The target is an Hpt domain-containing protein from Paracoccaceae.

Target sequence: MIDWAQVRQLQEDVGADEMDEVVELFLDEVDEVMENLATGYEAMAPNDRSAAFHLLKGCASNLGFKTFADQCSQGEDVTKAGNEPDFKVADLVQVYASSKASFMANKVSQLG

Starting nanobody (VHH), numbered sequentially along the chain: EVQLVESGGGLVQAGGSLRLSCVASGITFSAFIMAWYRQPPGNERDWVATIFGGITKYADSVKGRFTVSRDNAKNTLYLQMNSLEPEDTATYYCWDFRNMIWGQGTLVTVSS

Here is the predicted structure of the unmutated complex.
Amino acid sequence: MIDWAQVRQLQEDVGADEMDEVVELFLDEVDEVMENLATGYEAMAPNDRSAAFHLLKGCASNLGFKTFADQCSQGEDVTKAGNEPDFKVADLVQVYASSKASFMANKVSQLG
Amino acid sequence: EVQLVESGGGLVQAGGSLRLSCVASGITFSAFIMAWYRQPPGNERDWVATIFGGITKYADSVKGRFTVSRDNAKNTLYLQMNSLEPEDTATYYCWDFRNMIWGQGTLVTVSS
Repeated sequence: MIDWAQVRQLQEDVGADEMDEVVELFLDEVDEVMENLATGYEAMAPNDRSAAFHLLKGCASNLGFKTFADQCSQGEDVTKAGNEPDFKVADLVQVYASSKASFMANKVSQLG
Repeated sequence: EVQLVESGGGLVQAGGSLRLSCVASGITFSAFIMAWYRQPPGNERDWVATIFGGITKYADSVKGRFTVSRDNAKNTLYLQMNSLEPEDTATYYCWDFRNMIWGQGTLVTVSS
């Protein structure tokens, strides 16, 4: 669910002193986008869906949210193929919630 | 509310350079995660570059030639495009991840 090697790479990229703030800002933005997807996905234009999934994938990959990133990639692929009815936003919302909980529970022990 | 306006497009010879600007207006500009996209004539809108925090990411086709940056005091996102190729011809759009909104686009034409 969480790729901790990638999380440590993010810490190296931003610096240990900045890591907590970067993670907080990152999660604040993803939280809002996920809330908007949960309520508005069906009304979104294909370009909006595709951009949201692509940037969510980028965010998730940087945070080491591997399972969430893989599902965001599926959302992007489905949108580009025009198969949007096959994608279940509710599953993505649940995977994000589980990933965030796991990340927050293990962050201190994994990063020291 | 939040509006994005791109500028700086135009006609340029292959090998040339352009700097695109995306000015945000409206209420507080939350500039943590923003991106540039482009839409070649008759094609889908493709991701170009993302900026989040101090981290930048680029599509393989533009890496090393394009640089994304921002000036928070001016609420402006930039795309410096160097070594332009005819394949870079497109309408370029900025995108605000948090608000999930697009700019109007600015046309870049690269002639051979």

Every structure and binding effect described here comes from computation, and none has been measured.

## Design 1: positions 32 and 35

How does the nanobody's Phe32His/Ala35Val variant compare with its parent sequence in affinity?

Prediction: It falls far short.

In the parent sequence, CDR1 residue Phe32 rests against the target's Leu25, Phe26 and Glu29, while Ala35 touches target Leu55. Histidine is more polar and valine bulkier, but the variant has no reliable pose, and neither mutation can yet be singled out.

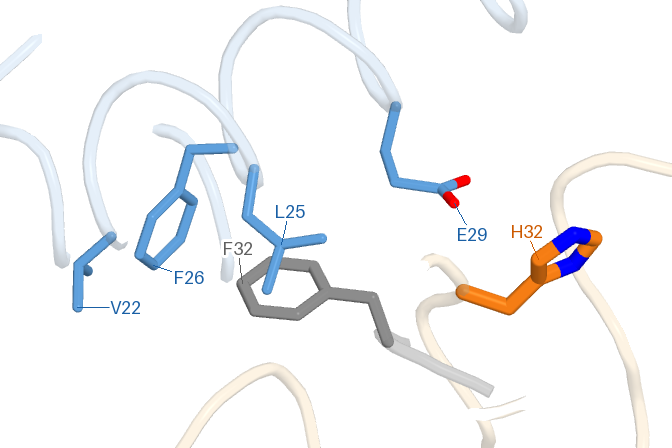
Phe32His near target Val22, Leu25, Phe26 and Glu29, with the old side chain gray, the new one orange and target residues blue. In every panel, a dashed line is a polar contact in that particular model; the description keeps to bonds found in a majority of the models.

## Design 2: position 35

Assume Ala35Val alone is introduced. Is binding expected to drop?

Prediction: Yes, sharply.

This mutation is enough to leave the pose uncertain. Alanine's methyl group already reaches target Leu55, so a branched side chain may not fit.

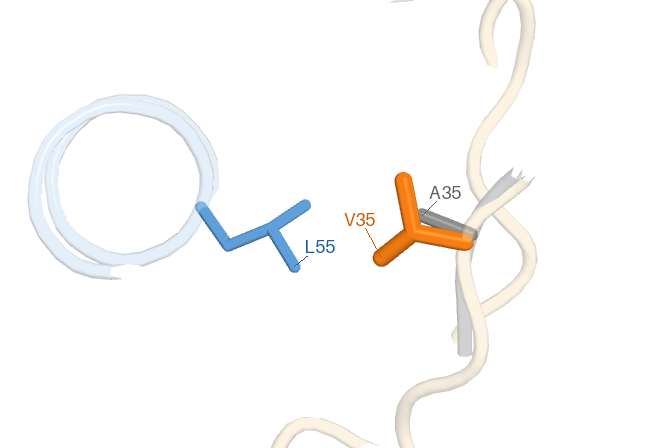
Ala35Val laid onto the earlier pose, beside target Leu55.

## Design 3: position 97

Would a Phe97Lys variant lose its grip on the target?

Prediction: Yes, its grip would loosen greatly.

Phe97, in CDR3, lies against the target's Glu29, Val30, Val33, Leu55, Leu56 and Cys59. Lysine gives no dependable pose, probably because burying a charge in this mostly nonpolar patch is costly, even with a glutamate nearby.

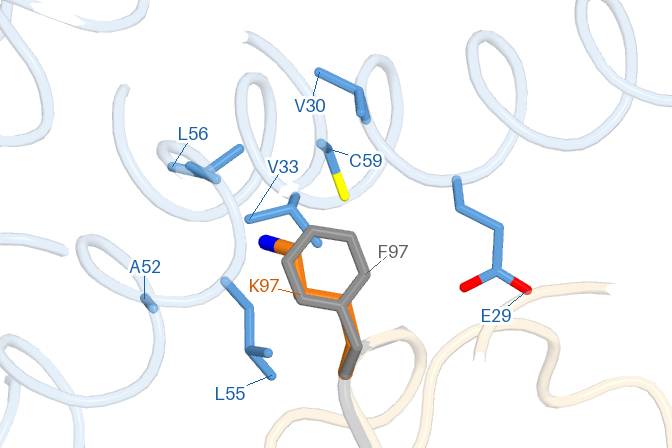
Phe97Lys laid onto the earlier pose, near target Glu29, Val33, Leu55 and Leu56.

## Design 4: position 98

Where does Arg98Ser stand against the parent sequence in affinity?

Prediction: It stands far below.

Arg98, also in CDR3, forms salt bridges with the target's Glu29 and Glu32. Serine has neither the charge nor the reach for these, which likely explains why no convincing complex emerges.

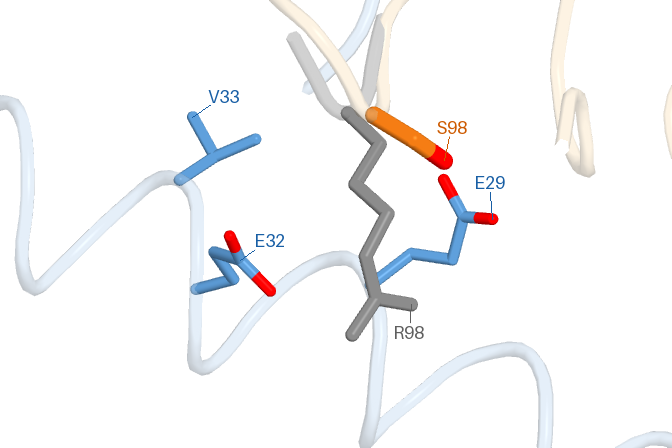
Arg98Ser laid onto the earlier pose, near target Glu29, Glu32 and Val33.

## Design 5: position 35

Suppose the binder carries Ala35Tyr. Does binding weaken?

Prediction: Yes, by a large margin.

A big aromatic ring replaces the methyl group touching target Leu55, and the pose becomes unreliable. Together with the valine result, this suggests a tight space.

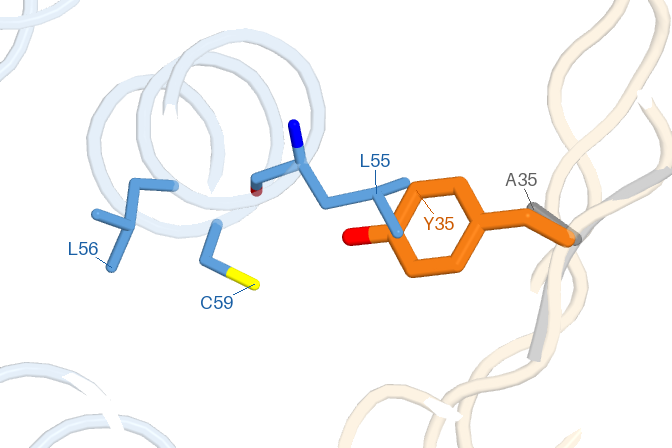
Ala35Tyr laid onto the earlier pose, near target Leu55, Leu56 and Cys59.

## Design 6: position 97

With Phe97Arg, would the nanobody's hold slacken?

Prediction: Yes, severely.

Like lysine, arginine yields no trustworthy pose. Its charged tip prefers water or polar partners, so it seems a poor substitute for a ring nestled among the target's valines and leucines.

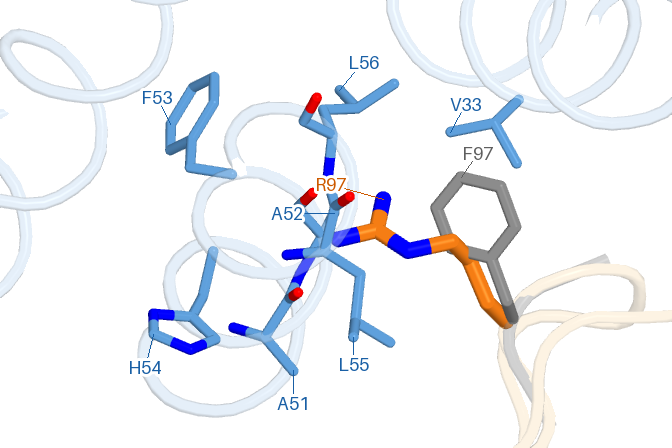
Phe97Arg laid onto the earlier pose, near target Val33, Ala52, Leu55 and Leu56.

## Design 7: position 53

How does Gly53Val compare with the parent sequence in affinity?

Prediction: It outperforms the parent.

Gly53, in CDR2, has no side chain and makes no consistent contact. Valine reaches the target's Val22, Leu25 and Phe26, and covering this hydrophobic surface plausibly accounts for the gain. Gly53Val joins the parent sequence.

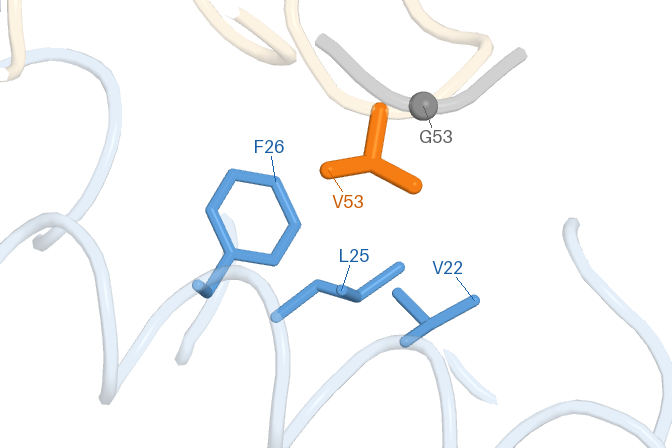
Gly53Val beside target Val22, Leu25 and Phe26.

## Design 8: position 53

Assume Val53Asp is introduced. Is binding expected to fall?

Prediction: Yes, steeply.

Aspartate is close to valine in size, but the target's Val22, Leu25 and Phe26 offer nothing to offset its charge. No clear pose results, suggesting that filling this space helps only with suitable chemistry.

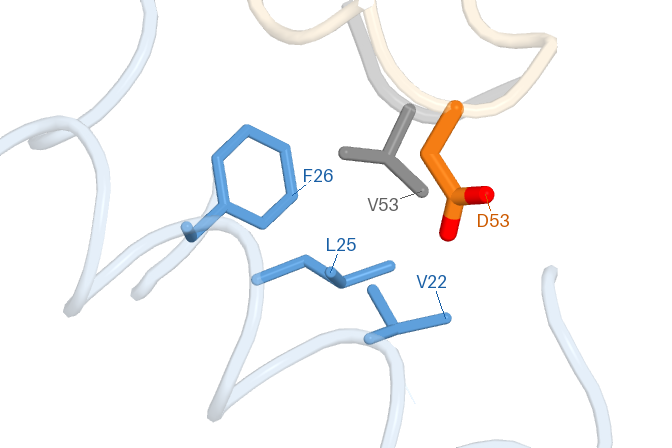
Val53Asp laid onto the earlier pose, near target Val22, Leu25 and Phe26.

## Design 9: position 50

Would Thr50Ile cost the binder its grip?

Prediction: Yes, its grip would be far looser.

Thr50, in CDR2, touches target Leu55. Isoleucine might seem a natural partner for leucine, yet the variant finds no reliable pose. The contacts do not explain this, though extra bulk or the missing hydroxyl could matter.

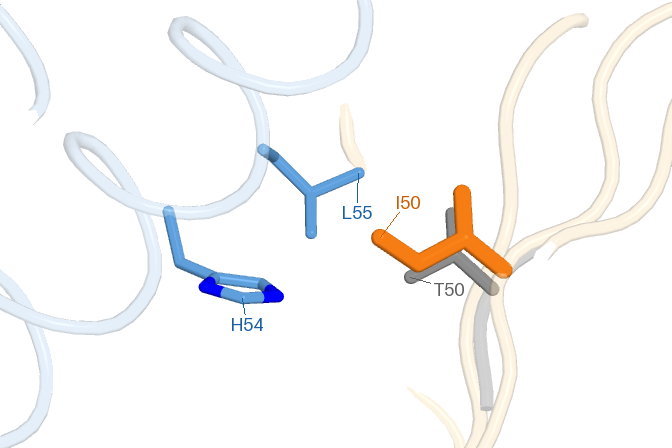
Thr50Ile near target His54 and Leu55.

## Design 10: position 29

How does the affinity of the Phe29Lys variant measure up to the parent's?

Prediction: It comes out ahead.

The binder's Phe29, in CDR1, has no lasting contact with the target. Lysine forms a salt bridge with target Asp28, on a helix rich in acidic residues. Unlike at position 97, the charge appears to gain a partner without giving up any packing against the target. Phe29Lys is carried forward.

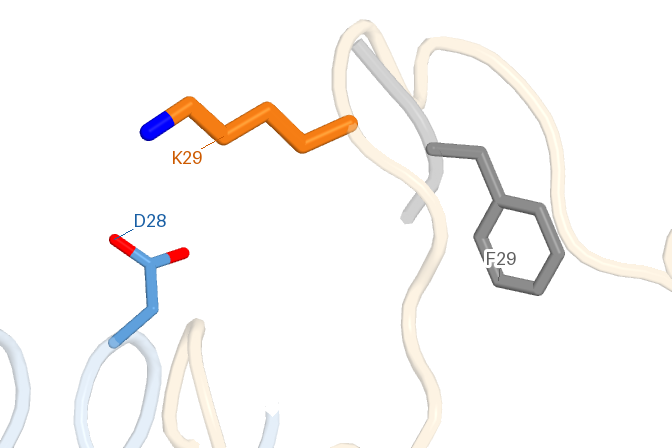
Phe29Lys beside target Asp28, with the old binder laid onto the new pose.

## Design 11: positions 32 and 97

Suppose Phe32Tyr/Phe97Leu is introduced. Does binding drop?

Prediction: No, it rises.

In the current parent, Phe32 touches target Leu25 and makes a backbone hydrogen bond with target Glu29. Tyrosine keeps both and also leans against Glu29. Leu97 retains the target's Val33, Leu55 and Leu56, gives up Glu29, Val30 and Cys59, and adds Ala52. Position 97 thus seems to need hydrophobic character more than a ring.

Neighbors adjust too. The binder's Ile33 and Tyr37 meet target Leu55 as Thr50 leaves it. Ile33 loses target Phe26, and binder Phe52 trades target Gly58 for Val22. Neither mutation can take the credit alone, and both enter the parent sequence.

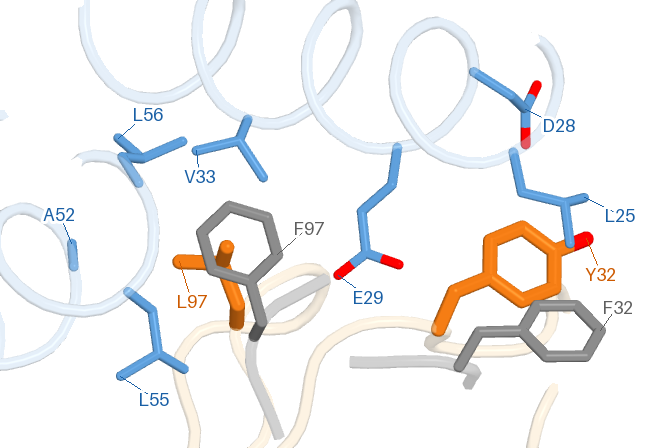
Phe97Leu and Phe32Tyr near target Leu25, Glu29, Val33, Ala52, Leu55 and Leu56.

## Design 12: position 98

Would an Arg98Phe variant hold the target less tightly?

Prediction: Yes, much less tightly.

Arg98 now forms salt bridges with the target's Asp28 and Glu32, plus a backbone hydrogen bond with Glu29. Phenylalanine supplies bulk without charge and, like serine, leaves the pose unresolved. Charge pairing is probably what both lack.

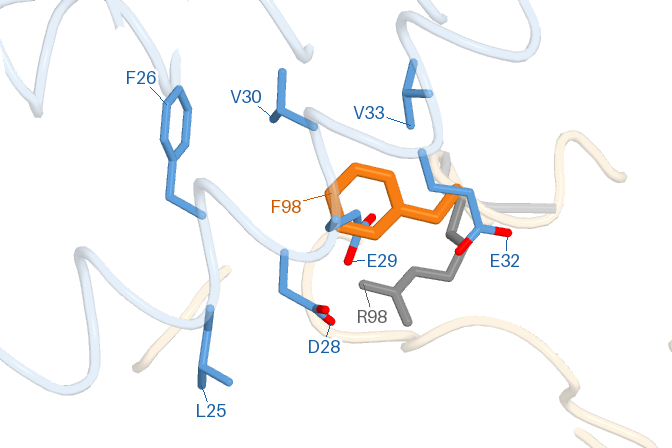
Arg98Phe laid onto the earlier pose, near target Asp28, Glu29 and Glu32.

## Design 13: positions 32 and 35

How does Tyr32Glu/Ala35Leu compare with the parent sequence in affinity?

Prediction: It trails far behind.

Glutamate replaces a ring lying on the target's Leu25 and Glu29, where it risks repulsion. Leucine enlarges position 35 beside target Leu55, as valine and tyrosine did. Either could explain the lack of a credible pose.

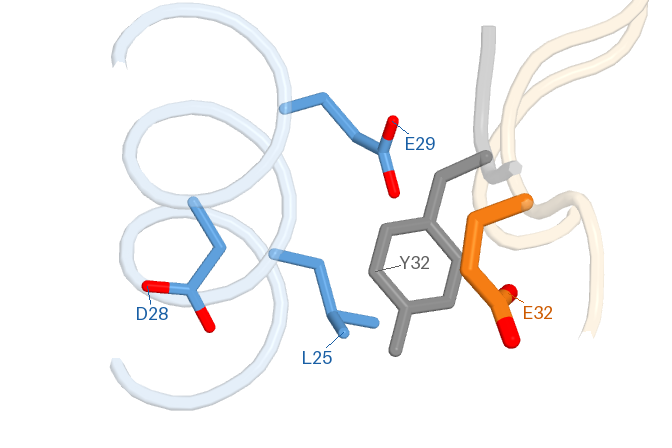
Tyr32Glu near target Leu25, Asp28 and Glu29.

## Design 14: positions 32 and 52

Assume Tyr32Thr/Phe52Met is introduced. Is binding expected to decline?

Prediction: No, it stays about level.

Thr32 loses tyrosine's packing but preserves the backbone hydrogen bond with target Glu29. In CDR2, Met52 keeps phenylalanine's contacts with the target's Val22, Phe26 and Cys59, though not Leu25. The binder's Ile55 now touches target Asn62 and its Lys57 hydrogen bonds to it, while its Asp96 comes near the like-charged target Glu29. These gains and losses may cancel. The parent sequence is unchanged.

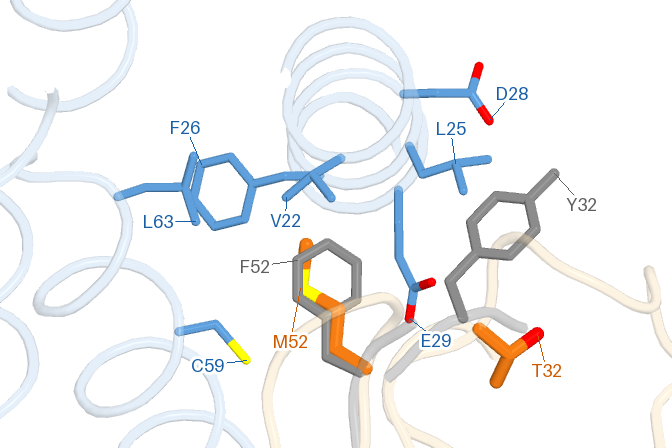
Phe52Met and Tyr32Thr near target Val22, Leu25, Phe26, Glu29 and Cys59.

## Design 15: positions 32 and 98

With Tyr32Phe/Arg98Lys, would the binder lose grip?

Prediction: Yes, its grip would loosen.

Lys98 keeps the salt bridge with target Glu32 but not Asp28, and its backbone hydrogen bond is with target Asn36 instead of Glu29. Phe32 stops packing against target Glu29, binder Phe52 loses target Leu25, and binder Asp96 again approaches Glu29. Arginine's broad tip may span the acidic residues better than lysine's, but the two mutations cannot be separated here.

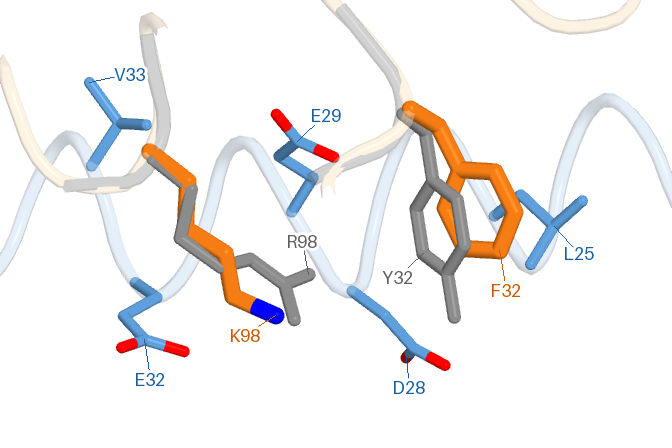
Arg98Lys and Tyr32Phe near target Leu25, Asp28, Glu29 and Glu32.

## Design 16: position 95

Where does Trp95Asp stand against the parent sequence in affinity?

Prediction: It falls far short.

Trp95, in CDR3, covers the target's Asp48, Ala51, Ala52 and Leu55. Aspartate removes that broad surface and would put a negative charge near Asp48, both likely reasons why no stable pose is found.

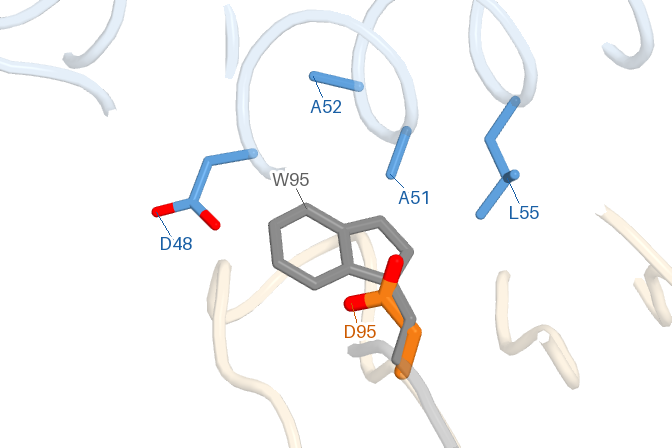
Trp95Asp laid onto the earlier pose, near target Asp48, Ala51, Ala52 and Leu55.

## What the target wants

The best design is Design 11, which carries Phe29Lys/Phe32Tyr/Gly53Val/Phe97Leu. It is predicted to bind far better than the starting nanobody, and its modelled interface is well defined.

Final sequence: EVQLVESGGGLVQAGGSLRLSCVASGITKSAYIMAWYRQPPGNERDWVATIFVGITKYADSVKGRFTVSRDNAKNTLYLQMNSLEPEDTATYYCWDLRNMIWGQGTLVTVSS

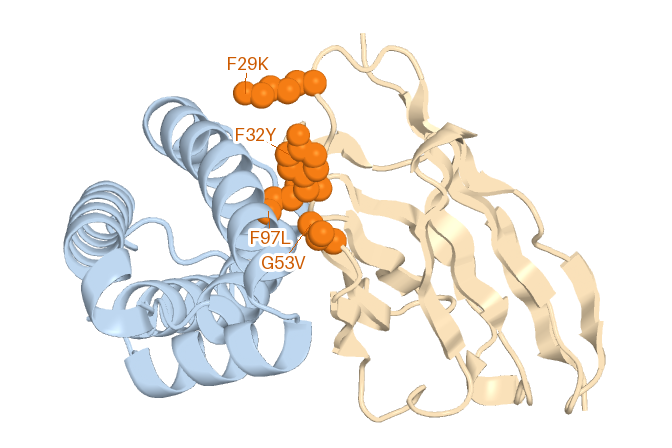
The final complex, with the target pale blue, the binder pale orange and side chains that differ from the start as orange spheres.

The predictions favor hydrophobic side chains over the target's nonpolar helical surfaces. The binder's Trp95 and Leu97, with Ile33, Ala35 and Tyr37, surround target Leu55. Binder Phe52 covers target Val22, Leu25, Phe26 and Cys59, and Val53 joins it at Leu25. The framework residues Trp47, on target His54, and Trp102, hydrogen bonded to target Asp48, extend the interface, although neither was varied.

Along the target's acidic stretch of Asp28, Glu29 and Glu32, the predictions favor positive charge, with lysine at binder position 29 and arginine at 98. Binder position 32 carries tyrosine in the best design, but threonine is tolerated alongside Met52, and both keep the backbone hydrogen bond with target Glu29.

In the binder, the predictions argue against enlarging Ala35, replacing Thr50 with isoleucine, placing aspartate at 53 or 95, putting a positive charge at 97, or removing the one at 98.